# A nanobody against a proline-rich loop of a Gordonibacter protein

A proline lay at the heart of the site, in a loop that also carried two more prolines and several charged side chains. The loop belonged to the target, a predicted metal-binding protein from Gordonibacter, and the binder was a 125-residue nanobody. All structures and binding effects described here were computed, not measured.

Target sequence: MDARRGAFVCELAARTRNRGFTHYGCTPATSLSVNPAVRSLCAENRCQSYGRNWTCPPACGTLDDFSAALASRSVALVVQTVGQLEDEFDVEGMMAAERVHKERFAVLAQDALDGFNTGRQGLGSGIPRPLPLSAGACTLCTTCSCPDAPCRHPDRALVSMEAAGLMVSEACETAGLPYYHGPGAISYTSCILL

Starting nanobody: EVQLLESGGGLVQPGGSLRLSCAASGFTFDKYYESWVRQAPGKGPEWVSGIYGPTGRIYYARSVKGRFTISRDNSKNTLYLQMNSLRAEDTAVYYCARTDDPDSDLASLDDYDYRGQGTLVTVSS

Predicted structure:
Amino acid sequence: MDARRGAFVCELAARTRNRGFTHYGCTPATSLSVNPAVRSLCAENRCQSYGRNWTCPPACGTLDDFSAALASRSVALVVQTVGQLEDEFDVEGMMAAERVHKERFAVLAQDALDGFNTGRQGLGSGIPRPLPLSAGACTLCTTCSCPDAPCRHPDRALVSMEAAGLMVSEACETAGLPYYHGPGAISYTSCILL
Amino acid sequence: EVQLLESGGGLVQPGGSLRLSCAASGFTFDKYYESWVRQAPGKGPEWVSGIYGPTGRIYYARSVKGRFTISRDNSKNTLYLQMNSLRAEDTAVYYCARTDDPDSDLASLDDYDYRGQGTLVTVSS
């Protein structure tokens, strides 16, 4: 990783704490892989977004697309939000933690894209655009316009790590983060490929 | 003045291919939401495909995914729609349309700030 990209990654990592993340780490992009089994869990449609959300399969892209995107990047900045639950049935707590995670991740993702755009001349023409991969299906709209109209929020809608075929537990392990936080907690994990 | 001019329509047999072009003037494609929208005789408009200029993200309606390819050439300020494996139900007037407001529901021609005059595609034996 050249010095200009290294400085960009360091700068973004410093912003991660300022955006409210207490659990984060970096790992080489080569430590991650696109796994068809993860994408197959999306096809089970447990969240009911498969085929109905621009950020979910099949609309979000192929595994080959994400394999190429991963291969062109050097670092994954992995970030995690941990929410405390009243009990194992605390759906409101789970949803609140997810909302907090997605909101702060969206801001961090924009920081990465703004920093890339601002510093493009210094980064060189061969450096790929940051690819933020969120958690879960996009929830920006009550009902997604997919597939009958284009996305209403094309600047803000993000594909998840899982939809891209990345195994969250693998990303946590290689970034030095716990995947499981105990029975009284829930976690949400996202990453930015740099 | 913003102008959009579609071309490339015509008569083609089922299974055939056609390439539509949309020449733009008065703006550049890289900053706007640009779409192809079609309207069959006696029917309401139907969104076909779009590109979000700033990121290049491409969207396809379910009815055309895998058969149609949207693209653009910013040096020629031109939007394209490559239509393959054409079917009778693809018969329509095809419009090129643009908006700078992606927050609206862009399913209809009236949801865009600008559109061209349209080009007729007829798929018939």

Numbering runs sequentially along each chain rather than by an antibody scheme. In the starting model, binder Tyr33 (CDR1), Trp47 (framework), Tyr59 (CDR2) and Leu106 (CDR3) gathered around that proline, target Pro150. Each round modified the template, meaning the best design so far.

## Round 1: S104T

Applied to this binder, S104T was predicted to be highly detrimental to binding. Ser104 in CDR3 had only grazed target Arg152, yet the variant could not be placed reliably on the target. So faint a contact did not explain the cost of one added methyl group.

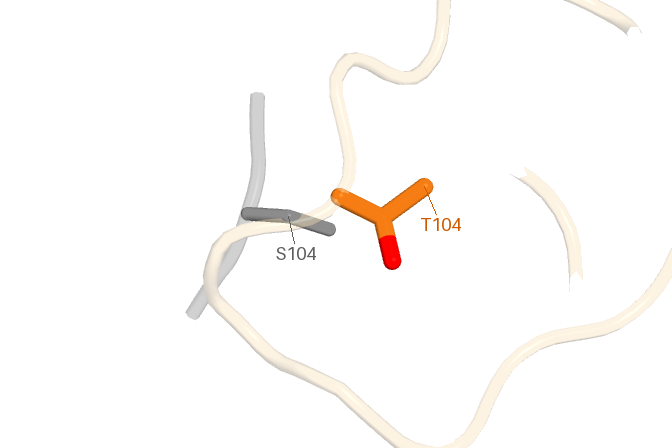
S104T overlaid on the template's pose, with the old side chain gray and the new orange; target residues, blue in other close-ups, are too distant to appear. Throughout, dashed lines are the polar contacts of just the one model drawn; the discussion ignores those that don't recur across predictions.

## Round 2: Y52F

Y52F was computed to be affinity-neutral and was not kept. Tyr52 in CDR2 had rested against target Pro154 and Asp155, hydrogen-bonding to the latter. Phenylalanine preserved the packing without the bond, while binder Asp103 gained packing against target His153. The ring apparently mattered more than its hydroxyl.

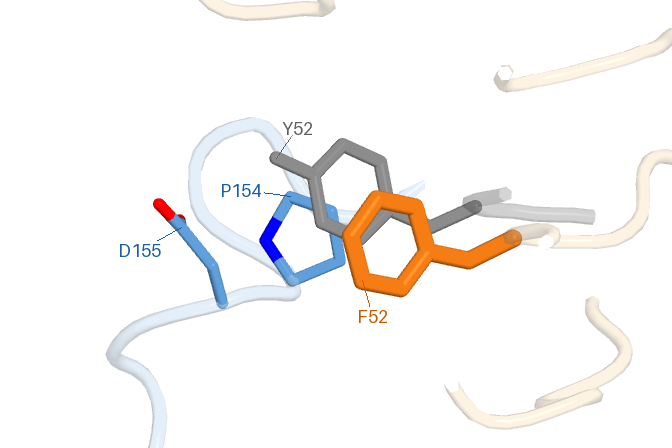
Y52F beside target Pro154 and Asp155.

## Round 3: Y52S, Y59M and D103Y

With Y52S, Y59M and D103Y present, the binder's hold was expected to loosen sharply. No dependable complex emerged. The substitutions removed the ring on target Pro154, the ring against target Trp54, Pro150 and Cys151, and the CDR3 aspartate bonded to target His153. Any of these losses could have contributed.

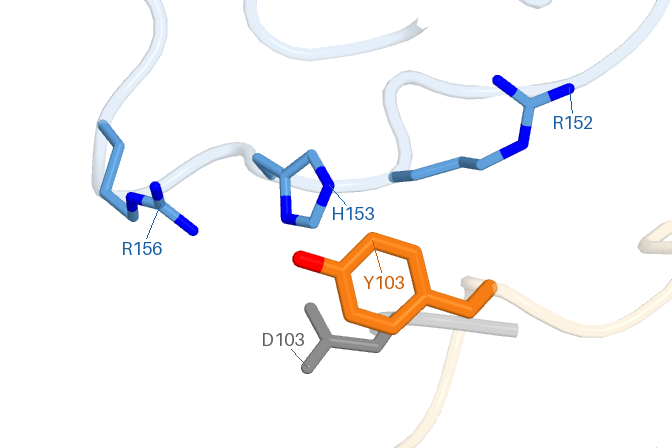
D103Y overlaid on the template's pose, with target Arg152, His153 and Arg156.

## Round 4: Y52L, D105E and L106T

The modelled effect of Y52L, D105E and L106T was to reduce binding greatly. Besides losing the Tyr52 ring, the binder had a longer acid where Asp105 had paired with target Arg152, and a smaller, polar residue where Leu106 had met target Pro150. Its placement became uncertain, and the three effects could not be separated.

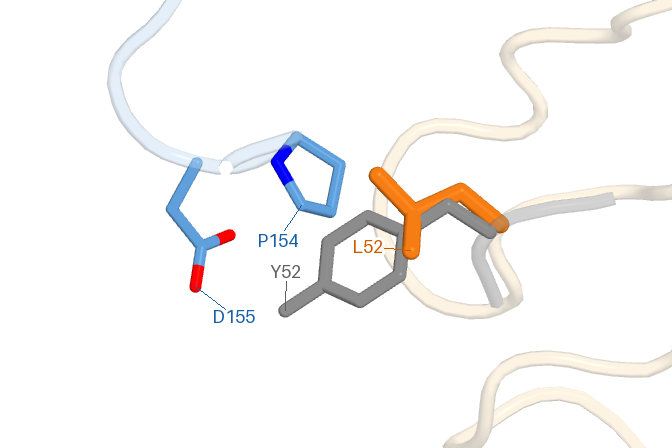
Y52L overlaid on the template's pose, with target Pro154 and Asp155.

## Round 5: T55K, R57M and Y59W

Predicted binding by the T55K, R57M and Y59W variant trailed far behind the template's. Among these CDR2 substitutions, lysine put a positive charge where Thr55 had brushed target Arg129. Methionine could not reproduce the hydrogen bonds from Arg57 to the backbone of target Trp54 and Ala59, and tryptophan enlarged the ring beside target Pro150. Repulsion or crowding was plausible, but there was no trustworthy pose to show either.

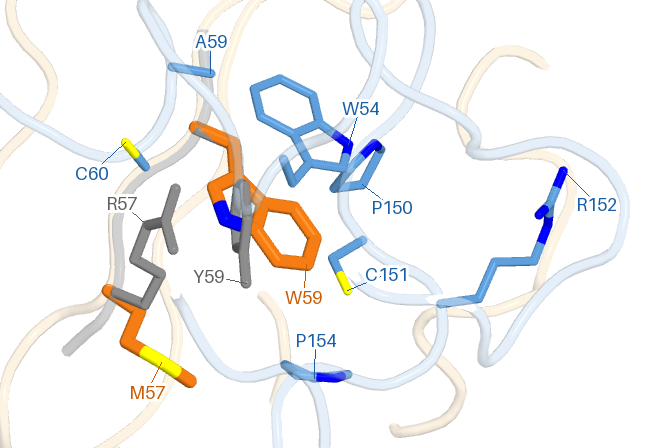
Y59W and R57M overlaid on the template's pose, near target Trp54, Ala59 and Pro150.

## Round 6: Y52I, L106M and A107Y

The Y52I, L106M and A107Y variant was predicted to engage the target much less strongly than the template did. It found no convincing orientation. Isoleucine removed the flat face on target Pro154, methionine replaced the leucine on target Pro150, and tyrosine added bulk where Ala107 had skimmed target Asp148 and Ala149.

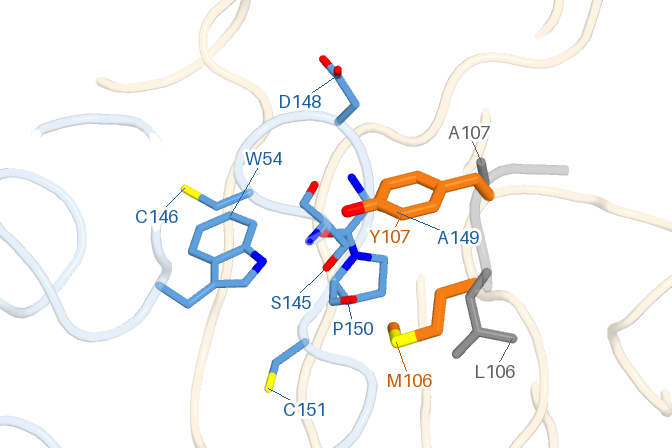
A107Y and L106M overlaid on the template's pose, near target Asp148, Ala149 and Pro150.

## Round 7: F29S, Y52W and R57I

Applied together, F29S, Y52W and R57I were predicted to benefit binding, and the variant became the template. Binder Trp52 kept the packing on target Pro154 and Asp155 and the hydrogen bond to Asp155. Ile57 gave up arginine's bonds to the target backbone and only grazed Pro154, while position 29 in CDR1 made no lasting contact before or after. The broader indole may have covered the proline better, but no substitution was tested alone.

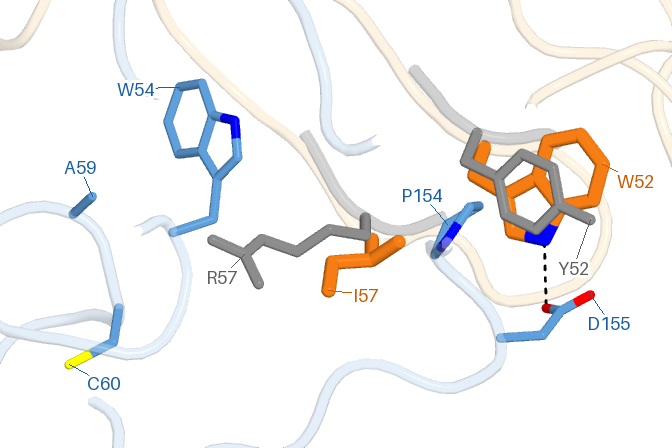
Y52W and R57I with target Trp54, Ala59, Pro154 and Asp155.

## Round 8: W52F, S104T and D105V

The combination of W52F, S104T and D105V was computed to be affinity-reducing. Binder Phe52 still lay against target Pro154 and Asp155, without the hydrogen bond, and Thr104 brushed target Arg152 as serine had. Val105 could not form the salt bridge to that arginine, and binder Arg62 lost the template's hydrogen bond to the backbone of target Gly51. These polar losses may have added up.

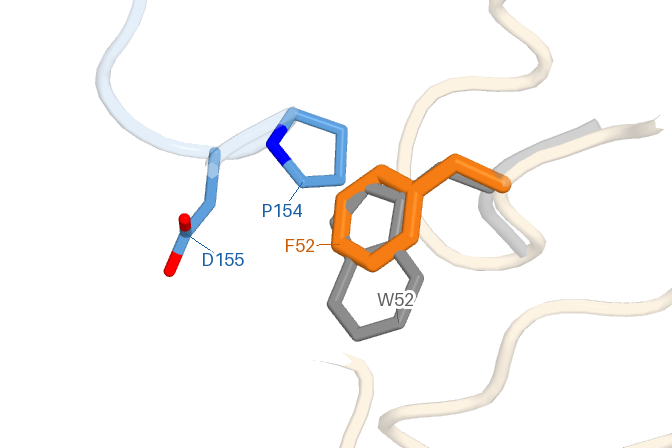
W52F beside target Pro154 and Asp155.

## Round 9: W52M

With W52M in place, the binder's hold was expected to loosen severely. Tryptophan's packing and hydrogen bond at target Pro154 and Asp155 gave way to an ill-defined complex. Hydrophobicity alone seemed insufficient: aromatic faces stack well against proline rings, and a flexible methionine offers no such surface.

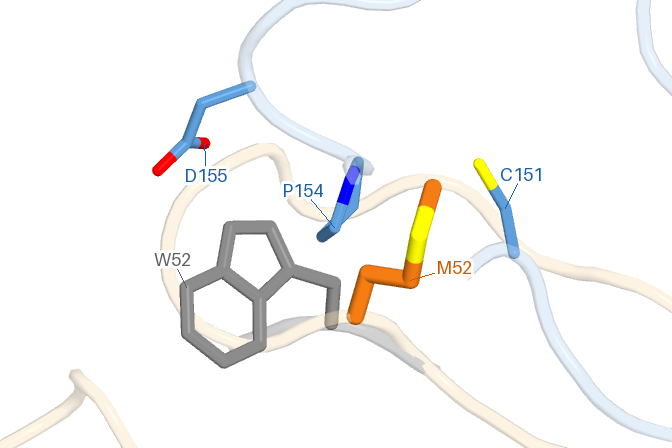
W52M overlaid on the template's pose, with target Cys151, Pro154 and Asp155.

## Round 10: W52F, I58L and D105G

The modelled effect of W52F, I58L and D105G was to reduce binding. Phe52 kept its packing but not the bond to target Asp155, Gly105 forfeited the salt bridge to target Arg152, and binder position 58 remained without steady contact. Binder Arg62 again lost its backbone bond. A new salt bridge from binder Lys31 to target Asp155 apparently did not compensate.

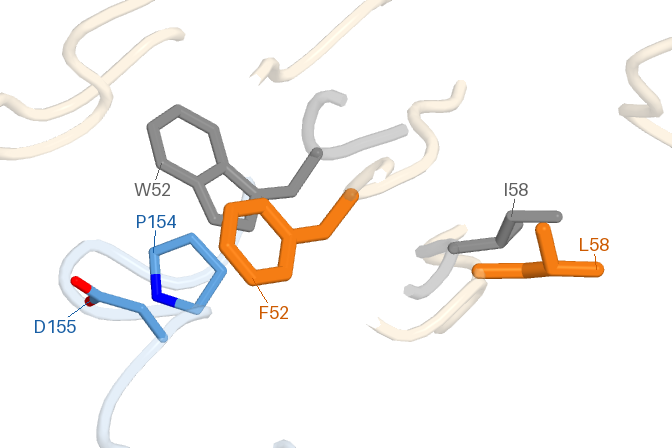
W52F and I58L with target Pro154 and Asp155.

## Round 11: Y59V

Predicted binding by the Y59V variant fell far short of the template's. Binder Tyr59 had spanned target Trp54, Pro150 and Cys151, and without it no reliable pose remained. Valine was probably too short to bridge these two stretches of the target chain.

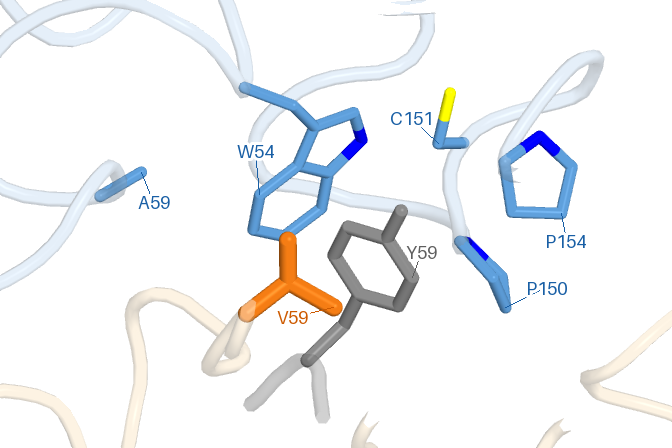
Y59V near target Trp54, Pro150 and Cys151.

## Round 12: L106Y

The L106Y variant was predicted to engage the target less strongly than the template did. Tyrosine still lay against target Pro150, but binder Trp52, Arg62 and Asp105 lost their polar links to target Asp155, Gly51 and Arg152, respectively. The larger side chain may have nudged the whole interface out of register.

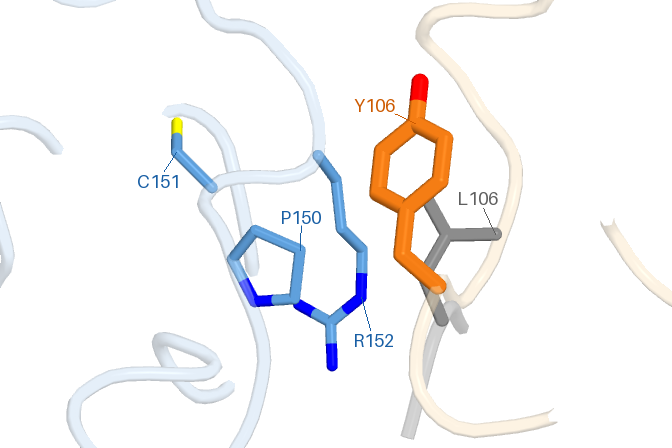
L106Y with target Pro150, Cys151 and Arg152.

## Round 13: Y59P, L106D and Y112P

Applied to the template, Y59P, L106D and Y112P were predicted to be very harmful to binding. All three binder positions had bordered target Pro150, although Tyr112 in CDR3 did so only lightly. The variant had no well-defined placement, perhaps because a charge replaced nonpolar packing and two prolines constrained the backbone.

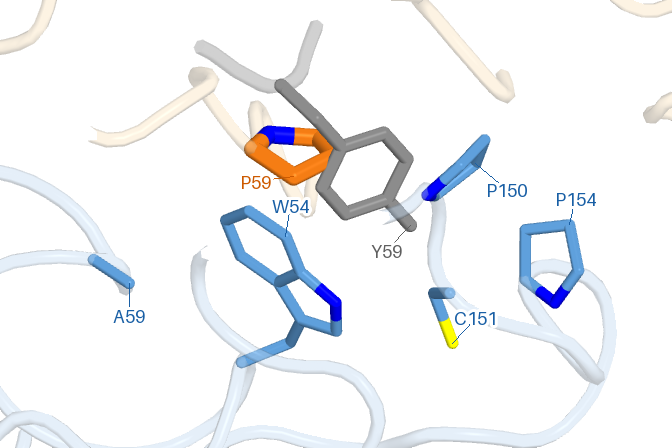
Y59P near target Trp54, Pro150 and Cys151.

## Round 14: Y33M

Y33M was computed to be affinity-enhancing and was carried forward. In the template, binder Tyr33 had contacted target Pro150 and Pro154 and hydrogen-bonded to the backbone of Cys151. Methionine kept both proline contacts without that bond, and the bond from binder Trp52 to target Asp155 also disappeared. A pliable nonpolar chain may have fitted between the prolines well enough to outweigh both losses.

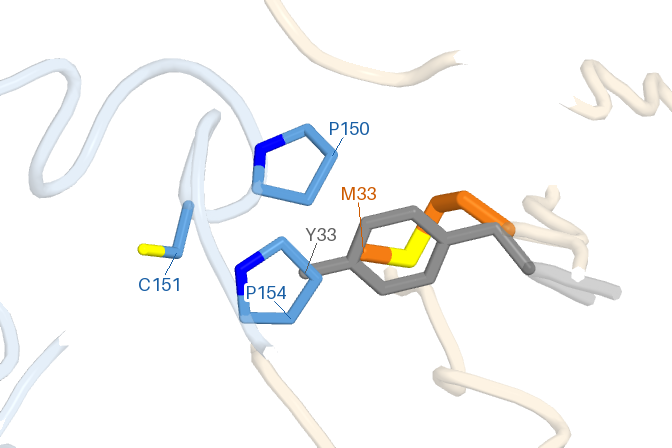
Y33M with target Pro150, Cys151 and Pro154.

## Round 15: S108T

With S108T present, the binder's grip was expected to stay about the same, and the template was retained. Neither residue at this CDR3 position touched the target consistently. Binder Asp103 gained packing on target His153 while Asp105 lost its salt bridge, suggesting that the bridge was not indispensable.

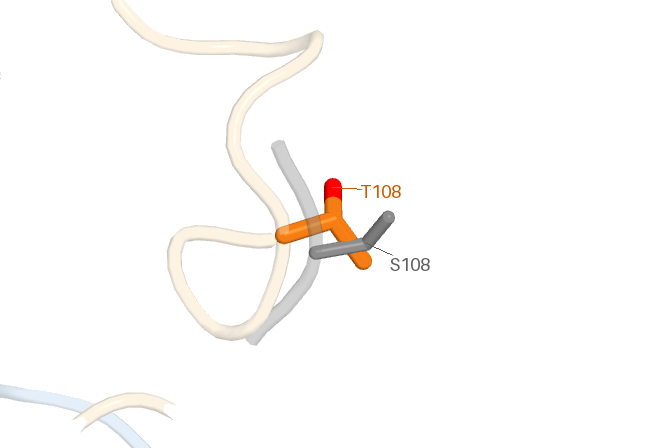
S108T, with no target residue near enough to be drawn.

## Round 16: E34L, S104T and D110E

The modelled effect of E34L, S104T and D110E was a large reduction in binding. Binder positions 34 and 110 had no steady target contact in either form, and Thr104 lost serine's faint touch on target Arg152. Binder Tyr59 gained contact with target Pro154, but Pro102 left that proline and the Asp105 salt bridge broke. CDR3 may have shifted, though the contacts did not reveal why.

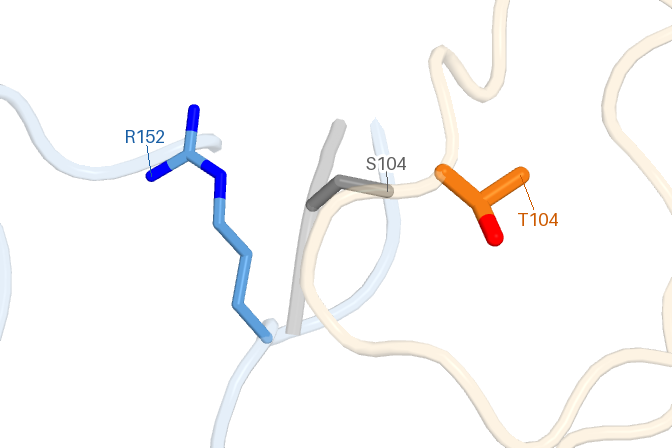
S104T beside target Arg152.

## Round 17: T55I, D105I and L106Y

Predicted binding by the T55I, D105I and L106Y variant lagged far behind the template's. One isoleucine replaced the threonine near target Arg129, another removed the charge facing target Arg152, and tyrosine added bulk at target Pro150, as in round 12. No credible complex was obtained to distinguish their effects.

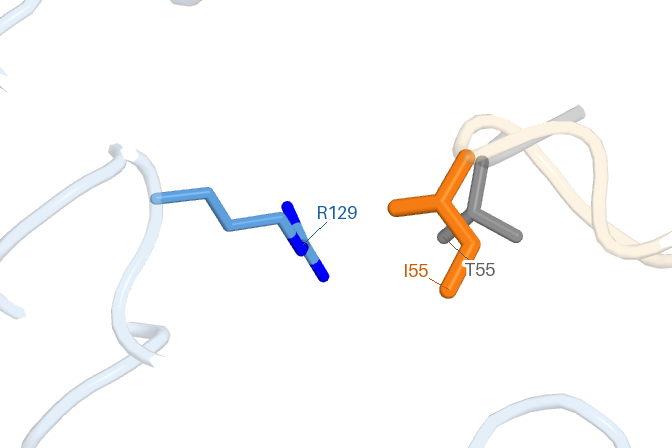
T55I overlaid on the template's pose, with target Arg129.

## Round 18: M33F, Y59W and D105N

The M33F, Y59W and D105N variant was predicted to engage the target far less strongly than the template did. Two side chains on target Pro150 grew bulkier, and the partner of target Arg152 became neutral. Crowding and lost charge pairing were possible causes, but the pose was too uncertain to tell.

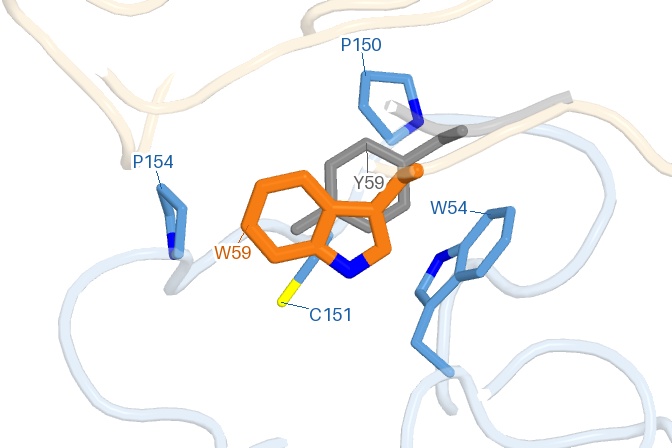
Y59W with target Trp54, Pro150, Cys151 and Pro154.

## The resulting design

The best design came from round 14 and carried F29S, Y33M, Y52W and R57I. Its predicted binding was far better than the starting nanobody's, and its interface was modelled with confidence.

Final nanobody: EVQLLESGGGLVQPGGSLRLSCAASGFTSDKYMESWVRQAPGKGPEWVSGIWGPTGIIYYARSVKGRFTISRDNSKNTLYLQMNSLRAEDTAVYYCARTDDPDSDLASLDDYDYRGQGTLVTVSS

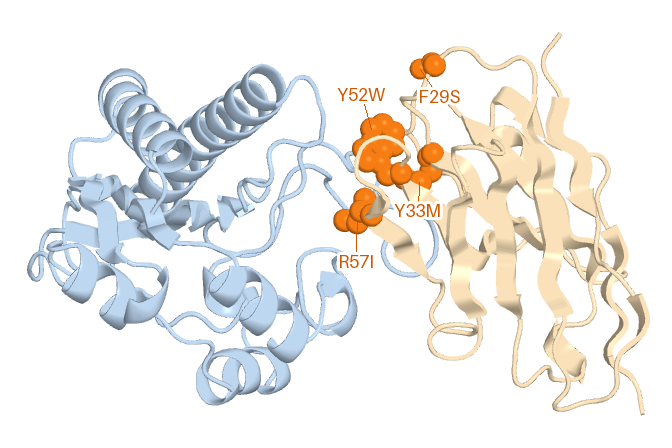
The final complex, with the target pale blue, the binder pale orange and the side chains changed by F29S, Y33M, Y52W and R57I as orange spheres.

## What the target asked of a binder

The predictions favored close nonpolar packing around the target's prolines. Binder Met33, Trp47, Tyr59 and Leu106 enclosed target Pro150, with Trp47 and Tyr59 also reaching target Trp54, while binder Met33, Trp52 and Pro102 covered target Pro154. Binder Arg62 met target Pro147 and the Gly51 backbone, and Asp105 paired with target Arg152. Binder Trp47, Arg62 and Pro102 were never varied.

The preferred side chains were a flexible nonpolar one at 33, an aromatic ring at 52, tyrosine at 59 and leucine at 106. Aspartate appeared the safest choice at 105, although it was only replaced alongside other substitutions. Individual hydrogen bonds from positions 33, 52 and 57 seemed expendable. The predictions argued against nonaromatic residues at 52, a short side chain at 59, a bulky ring at 106 and, for reasons the contacts left unclear, threonine at 104.